Biochemist: Which surface of the target, a PIN domain-containing protein, does this 87-residue minibinder cover?

The target sequence is: MRILLDTHILLWTLADSPRLSTRARRLIEDASEVHVSAASFWEMAIKIGLGKLNVGLDTVRDGCRESGFIELPIAVEHTLAIRDLGNHHRDPFDRILVATAMTEPMRLLTADPQVAGYSELAVLV

The starting binder is: DNRFLFFLFLRATGMARRYLRSVVDEEEAAEYKRAFQKALQSGDPEAKRRVREIKIRVLRRMIRLAEEQGDEEVLAKARAQLARLEQ

Co-folded model of the target and the binder:
Amino acid sequence: MRILLDTHILLWTLADSPRLSTRARRLIEDASEVHVSAASFWEMAIKIGLGKLNVGLDTVRDGCRESGFIELPIAVEHTLAIRDLGNHHRDPFDRILVATAMTEPMRLLTADPQVAGYSELAVLV
Amino acid sequence: DNRFLFFLFLRATGMARRYLRSVVDEEEAAEYKRAFQKALQSGDPEAKRRVREIKIRVLRRMIRLAEEQGDEEVLAKARAQLARLEQ
């Protein structure tokens, strides 16, 4: 299974956080490809600048590379697919992640039921 | 089980999960997890160095195990990773 991590799942994975569910751990361990979007790095950079997140971005990138996670750039096709999403969730980062999963395609791991409601490709974990 | 982060490292190198428990014990996995989390949160150079040291140590054990079992695929992958870490 090819999977895309949402930003919280990514951070919880690298931190081995107890917030990361057993289901998420198994899916990550068994996936053929684990992708992380440049959008998640952009979101983290914003949150660090606002004082809402305390991590080293270089260390996150290094952790991704050492874990064999595939860095996925944002493509125009990802952004065009946002038009196909409903309007019940306003977070632009969640929206681009769902649109990316729909376009590639791949399964999006998320702990947020609102994000999981966007597409059958989202996996609530 | 503290071996999750080390499993991710081994998966990235293409090495089989079945060796994990043979080459990483519980205390070493906990040490790796603490160092990795510290490096993640603070970028601490000492924590990063500790992570690298543990990887090298475990890879050397994996090389010995792969040699004993004639596992040429794991042997080649573990040697490649060790060379990258030792430069």

Structural biologist: It covers several helices and adjoining loops, where the target's hydrophobic Leu14, Ala15, Leu20, Val60 and Phe69 lie among the acidic Asp16, Glu29 and Glu66. Binder helices 1 and 3 make most of the contact. Every structure and effect on binding here is computed, with no experiment behind it. Each round mutates the best design so far, the incumbent.

Biochemist: Round 1 pairs p.Lys33Tyr with p.Ala39Gly in helix 3. What happens?

Structural biologist: Lys33 forms a salt bridge with target Asp16, and the Ala39 backbone hydrogen-bonds to target Thr59. Computed binding goes down sharply. Tyr33 still meets Asp16 but cannot pair charges with it, and Gly39 loses steady contact. Either the missing charge or a more flexible helix could be responsible.

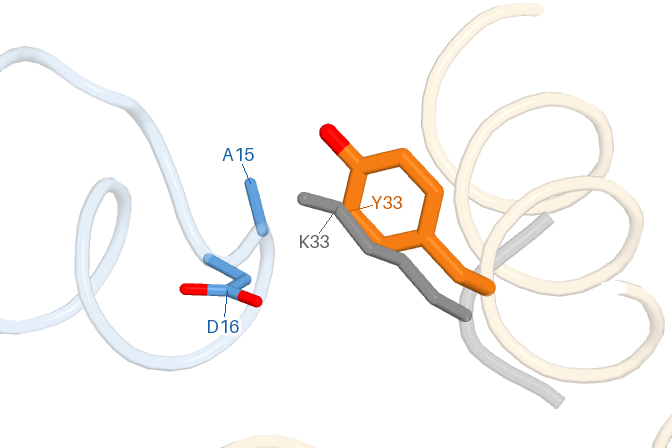
The p.Lys33Tyr site, with the old side chain gray, the new one orange, and target Ala15 and Asp16 blue. Dashes in these pictures mark polar contacts in a single prediction; the text goes by what most predictions agree on, which may be fewer bonds.

Biochemist: What about p.Lys48Arg, in helix 4?

Structural biologist: Lys48 only grazes target Thr59. The mutation is predicted to be harmless but no help, so the starting design stays. Arg48 gains a salt bridge to target Asp62, perhaps worth little because water competes for both charges.

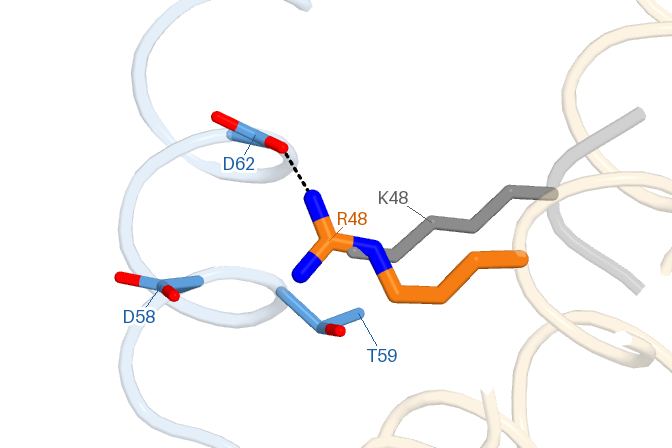
Mutation p.Lys48Arg beside target Asp58, Thr59 and Asp62.

Biochemist: And p.Phe7Lys with p.Lys55Asn?

Structural biologist: Phe7, in helix 1, rests against target Glu29, while Lys55, in helix 4, pairs with target Glu66. The prediction comes out about level, and neither is kept. Lys7 makes a salt bridge with Glu29 as Asn55 gives up the one with Glu66, so gain and loss may cancel.

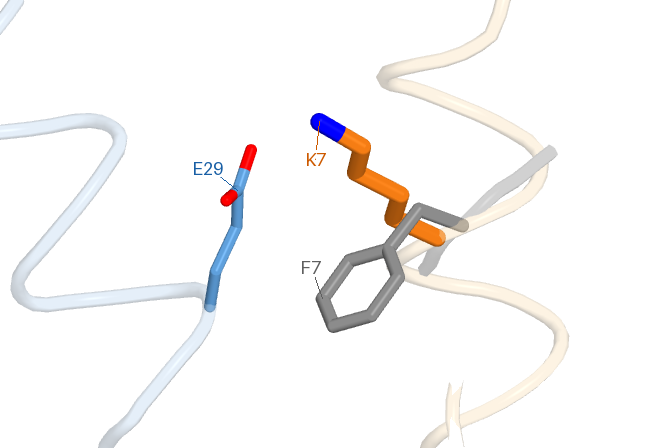
Mutation p.Phe7Lys with target Glu29.

Biochemist: How does p.Phe4Tyr fare?

Structural biologist: Phe4, in helix 1, nestles among target Thr13, Asp16, Leu20, Arg25 and Glu29. The mutant underperforms in silico. Tyr4 loses Thr13 and Leu20, which suggests that its hydroxyl fits poorly in the less polar part of this site.

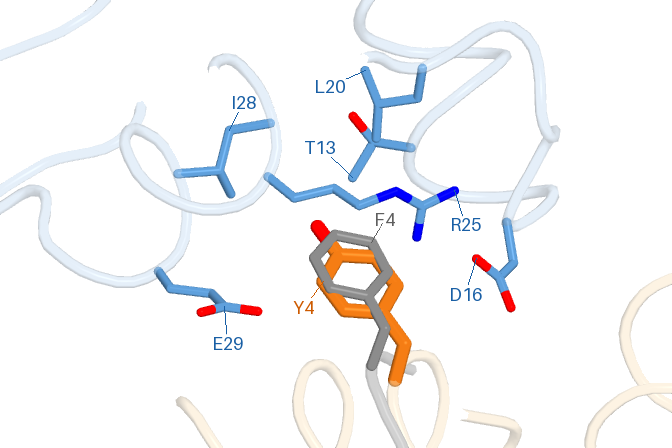
Mutation p.Phe4Tyr among target Thr13, Asp16, Leu20, Arg25, Ile28 and Glu29.

Biochemist: Round 5 combines p.Phe9Asn and p.Phe36Gly. Where do they sit?

Structural biologist: Phe9, in helix 1, brushes target Glu66, and Phe36, in helix 3, lies against target Leu14. This pair comes out behind in the prediction. Asn9 only skims target Glu66 and Ser67, and Gly36 has no lasting contact. Removing the ring from Leu14 is a plausible cost, though the two effects cannot be separated.

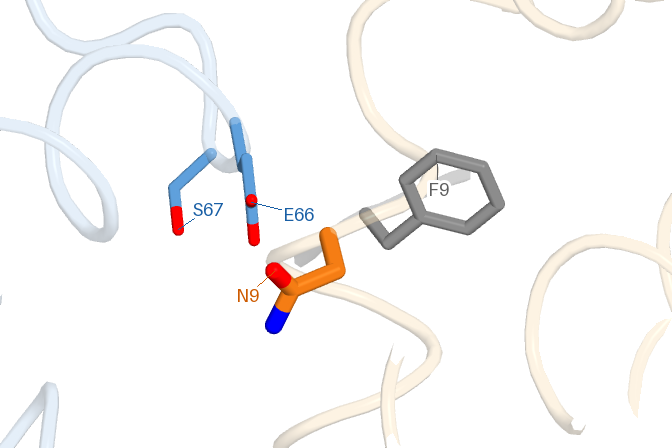
Mutation p.Phe9Asn near target Glu66 and Ser67.

Biochemist: What does p.Gln41Phe do?

Structural biologist: Gln41, in helix 3, hardly reaches target Asn54 and Val55. Computed binding goes up, making this the incumbent. Phe41 presses against target Ala15 and Val55, and its backbone hydrogen-bonds to Asn54. The ring probably covers a hydrophobic patch that glutamine leaves unused.

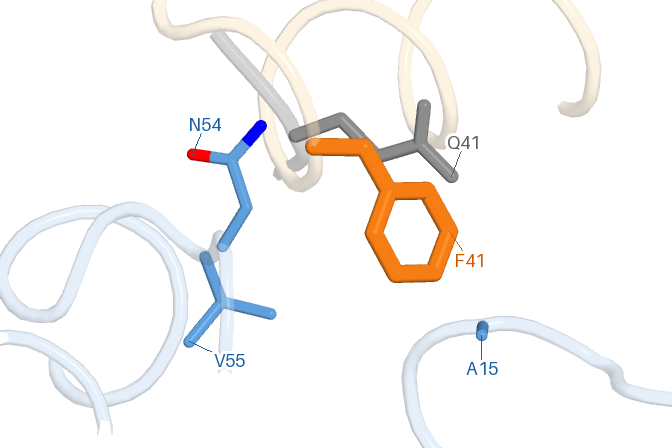
Mutation p.Gln41Phe with target Ala15, Asn54 and Val55.

Biochemist: And p.Phe7Arg together with p.Leu8Ala?

Structural biologist: Phe7 contacts target Glu29, and its helix 1 neighbour Leu8 touches target Thr13 and Phe69. The design falls far behind in the prediction. Arg7 forms a salt bridge with Glu29, but Ala8 retains only a glancing contact, with target Ser67. Since a positive residue at 7 is tolerated in round 3, I suspect the lost leucine packing, though neither round isolates it.

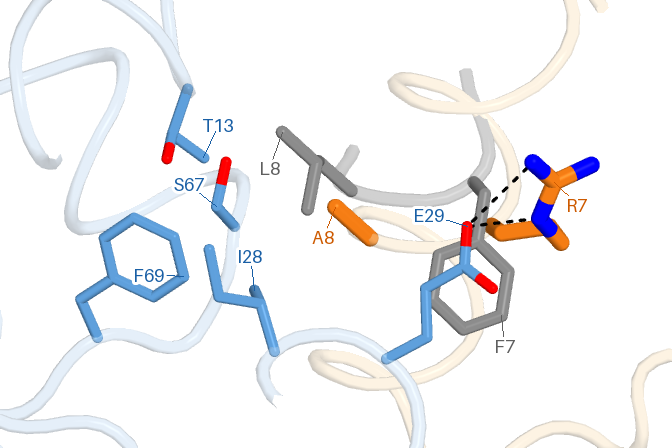
Mutations p.Leu8Ala and p.Phe7Arg with target Thr13, Ile28, Glu29, Ser67 and Phe69.

Biochemist: Round 8 brings p.Phe4Trp and p.Gln81Lys. What follows?

Structural biologist: Phe4 still occupies its site around target Thr13 and Leu20, while Gln81, in helix 5, just reaches target Glu66. The pair outperforms the incumbent in silico, and both carry forward. Trp4 keeps the old contacts, adds target Ile28 and hydrogen-bonds to the Thr13 backbone. Lys81 bonds to the Glu66 backbone. Unlike tyrosine, tryptophan seems to offer a polar group without sacrificing packing, but the credit may be shared.

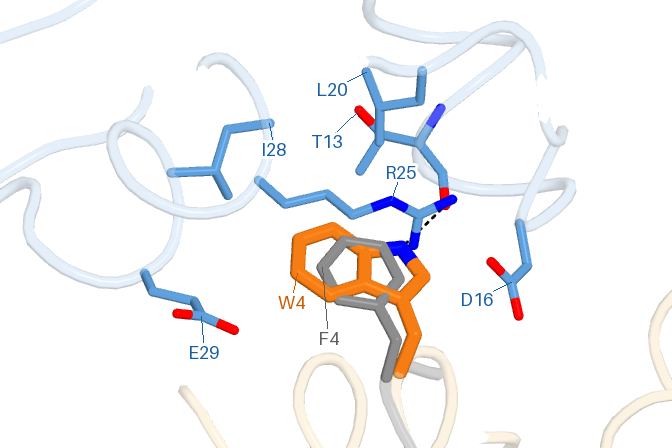
Mutation p.Phe4Trp among target Thr13, Asp16, Leu20, Arg25, Ile28 and Glu29.

Biochemist: What if that lysine then changes, with p.Lys81Arg?

Structural biologist: Lys81 has its hydrogen bond to the backbone of target Glu66. Computed binding is essentially unchanged, and lysine stays. Arg81 loses the bond and scarcely meets Glu66, hinting that this bond matters little and that Trp4 contributes more to the previous gain.

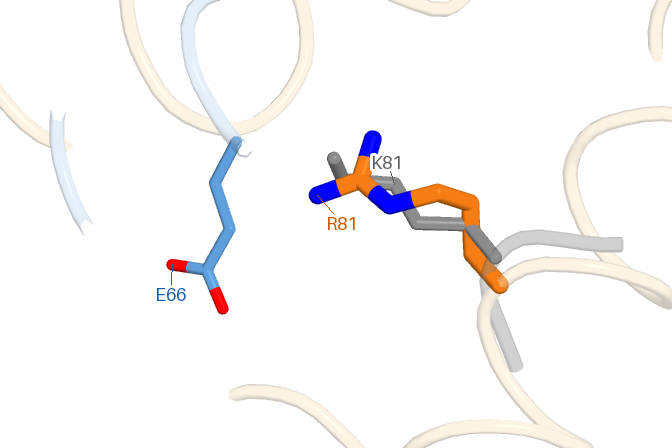
Mutation p.Lys81Arg beside target Glu66.

Biochemist: How about p.Phe7Leu with p.Phe9His?

Structural biologist: In the incumbent, these rings lean on target Glu29 and Glu66, respectively. Replacing both is predicted to be harmful. His9 keeps its contact, but Leu7 disengages, and binder Trp4 and Arg11 lose hydrogen bonds to the target backbone. Helix 1 may sit less well, through either mutation.

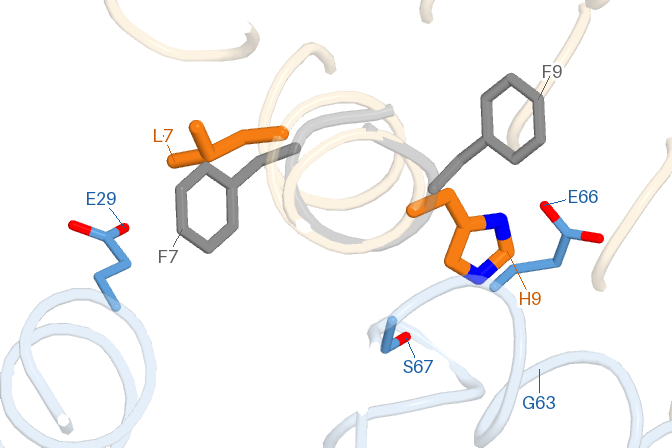
Mutations p.Phe9His and p.Phe7Leu with target Glu29, Gly63, Glu66 and Ser67.

Biochemist: What comes of p.Leu40Glu?

Structural biologist: Leu40, in helix 3, fits against target Ala15, Val55 and Thr59, with a main-chain hydrogen bond to target Gly56. Computed binding goes down. Glu40 merely grazes Thr59, and the binder's Phe36 and Phe41 also lose packing. A carboxylate is probably costly to bury on this largely nonpolar patch.

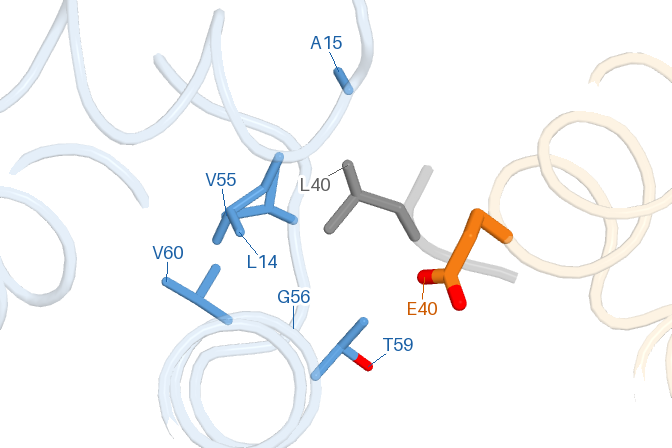
Mutation p.Leu40Glu with target Leu14, Ala15, Val55, Gly56, Thr59 and Val60.

Biochemist: And p.Leu5Tyr, back in helix 1?

Structural biologist: Leu5 lies against target Leu14 and Asp16. The mutant underperforms badly in silico. Yet Tyr5 contacts target Leu14, Ala15 and Asp16 and hydrogen-bonds to their backbones, so its own contacts don't explain the result. Its bulk may displace the binder, since Leu8 loses target Phe69 and Phe36 loses target Thr59.

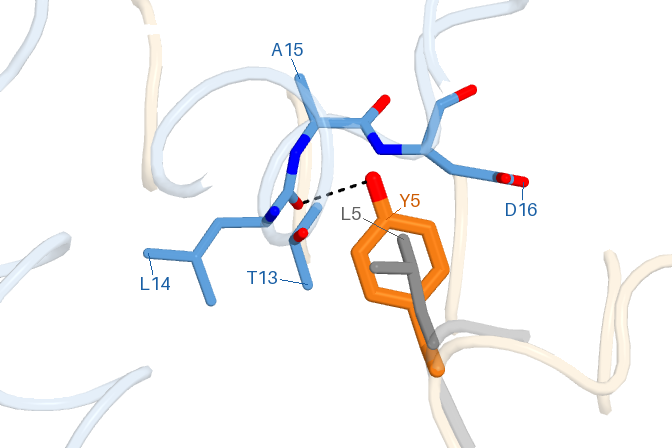
Mutation p.Leu5Tyr beside target Thr13, Leu14, Ala15 and Asp16.

Biochemist: Round 13 has p.Leu8His and p.Leu40Met. How does it compare?

Structural biologist: Leu8 meets target Thr13 and Phe69, and Leu40 meets target Ala15, Val55 and Thr59. Together the mutations are predicted to be very harmful. Both new residues stay engaged, His8 with target Ile28, Ser67 and Phe69, and Met40 with target Leu14, Ala15, Thr59 and Val60. Burying a polar histidine may be costly, and the hydrogen bonds of binder Arg11 rearrange, but methionine could also contribute.

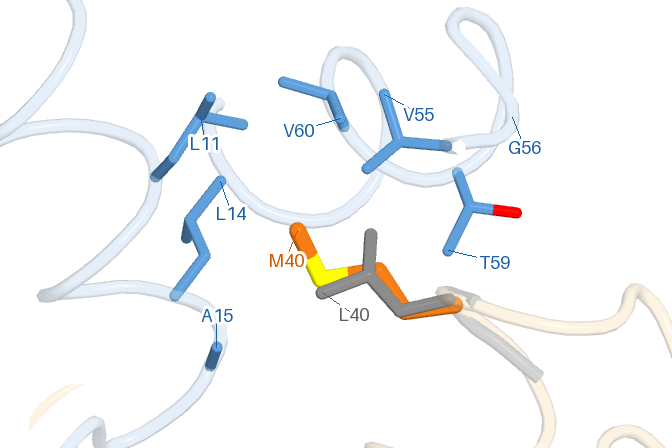
Mutation p.Leu40Met among target Leu14, Ala15, Val55, Gly56, Thr59 and Val60.

Biochemist: What happens with p.Lys55Arg?

Structural biologist: Lys55 has its salt bridge to target Glu66. Arginine comes out ahead in the prediction and joins the incumbent. It pairs with target Asp62 while lying along Glu66, and binder Phe36 and Leu40 gain packing. Its longer reach may help seat the neighbouring helix, since a bridge to Asp62 from position 48 brings no benefit.

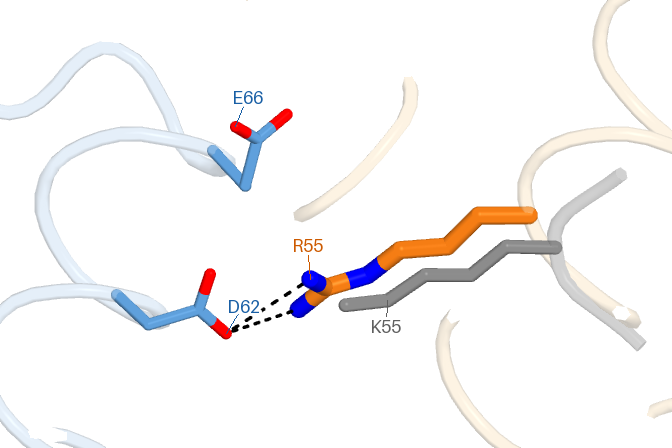
Mutation p.Lys55Arg with target Asp62 and Glu66.

Biochemist: And p.Phe9Ile alongside p.Asp25Ser?

Structural biologist: Phe9 rests on target Glu66, while binder Asp25 sits in a loop with no stable target contact. Computed binding rises, and both are kept. Ile9 still touches Glu66, and Ser25 remains uninvolved. Binder Arg11 trades hydrogen bonds to the backbones of target Ser67 and Gly68 for those of Ile28 and Glu29. Helix 1 may settle differently, or removing a negative charge may suit this acidic surface; the contacts don't decide it.

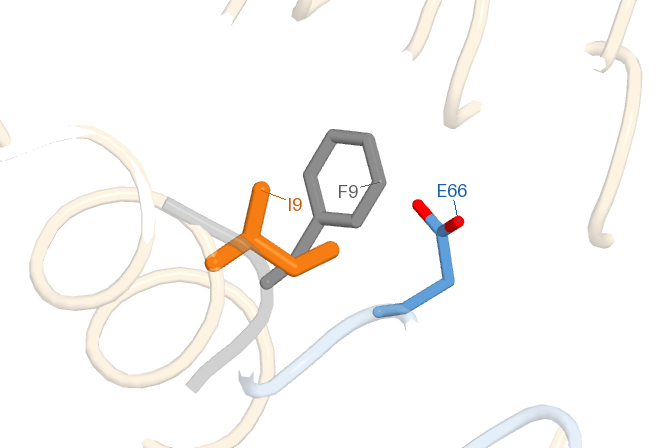
Mutation p.Phe9Ile next to target Glu66.

Biochemist: How does p.Leu40Val do?

Structural biologist: Leu40 now touches target Ala15, Val55, Thr59 and Val60. The mutant comes out far behind in the prediction. Val40 keeps the main-chain bond to target Gly56 but loses Ala15 and Val60. Valine is probably too short to span the patch, and its branching near the backbone is less favorable in a helix.

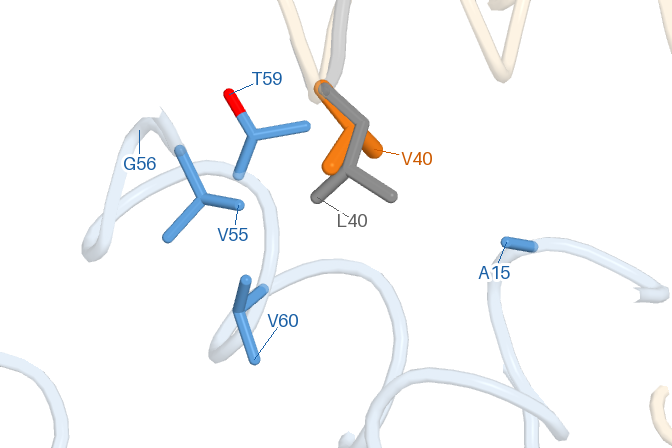
Mutation p.Leu40Val with target Ala15, Val55, Gly56, Thr59 and Val60.

Biochemist: What about p.Leu5Ile?

Structural biologist: Leu5 still sits against target Leu14 and Asp16. The isomer underperforms in silico. Ile5 only brushes target Thr13, Leu14 and Ser67, and binder Trp4 loses its bond to Thr13. Taken with tyrosine, this suggests that the site selects for leucine's shape.

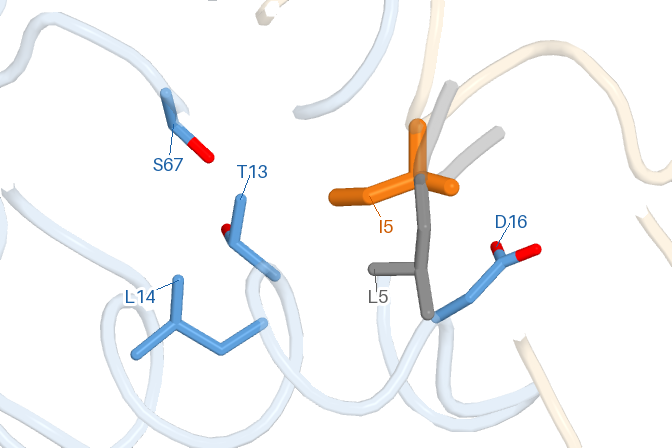
Mutation p.Leu5Ile near target Thr13, Leu14, Asp16 and Ser67.

Biochemist: Which design is best overall?

Structural biologist: The one from round 15, which far outperforms the start in silico and has a confidently predicted interface. It carries p.Phe4Trp, p.Phe9Ile, p.Asp25Ser, p.Gln41Phe, p.Lys55Arg and p.Gln81Lys.

Its sequence is: DNRWLFFLILRATGMARRYLRSVVSEEEAAEYKRAFQKALFSGDPEAKRRVREIRIRVLRRMIRLAEEQGDEEVLAKARAKLARLEQ

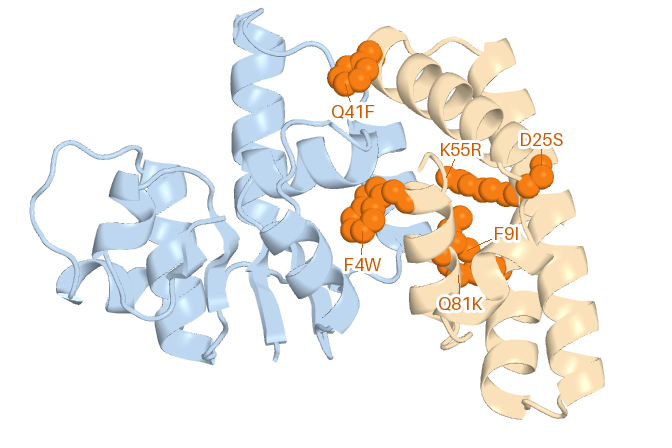
The final complex, with the target pale blue, the binder pale orange, and side chains that differ from the start as orange spheres.

Biochemist: So what does this target want from a binder?

Structural biologist: The predictions favor closely fitted hydrophobic side chains on two helices. In helix 1, that means tryptophan at 4 by target Leu20 and Ile28, leucine at 5 on target Leu14, and probably leucine at 8 on target Phe69. In helix 3, it means leucine at 40 and phenylalanine at 41 over target Ala15 and Val55, with Phe36 alongside. Around these, they favor arginine at 55 facing target Asp62 and Glu66, while the unmutated Arg11 bonds to the target backbone. Support for the binder's Trp4, Phe7, Leu8, Ile9, Ser25, Lys33 and Phe36 comes only from paired mutations, so it is less certain.

The predictions disfavor tyrosine at 4, tyrosine or isoleucine at 5, a charged or shorter residue at 40, and probably a small or polar one at 8. Extra salt bridges and hydrogen bonds do not reliably raise computed binding, especially when hydrophobic packing is lost in exchange.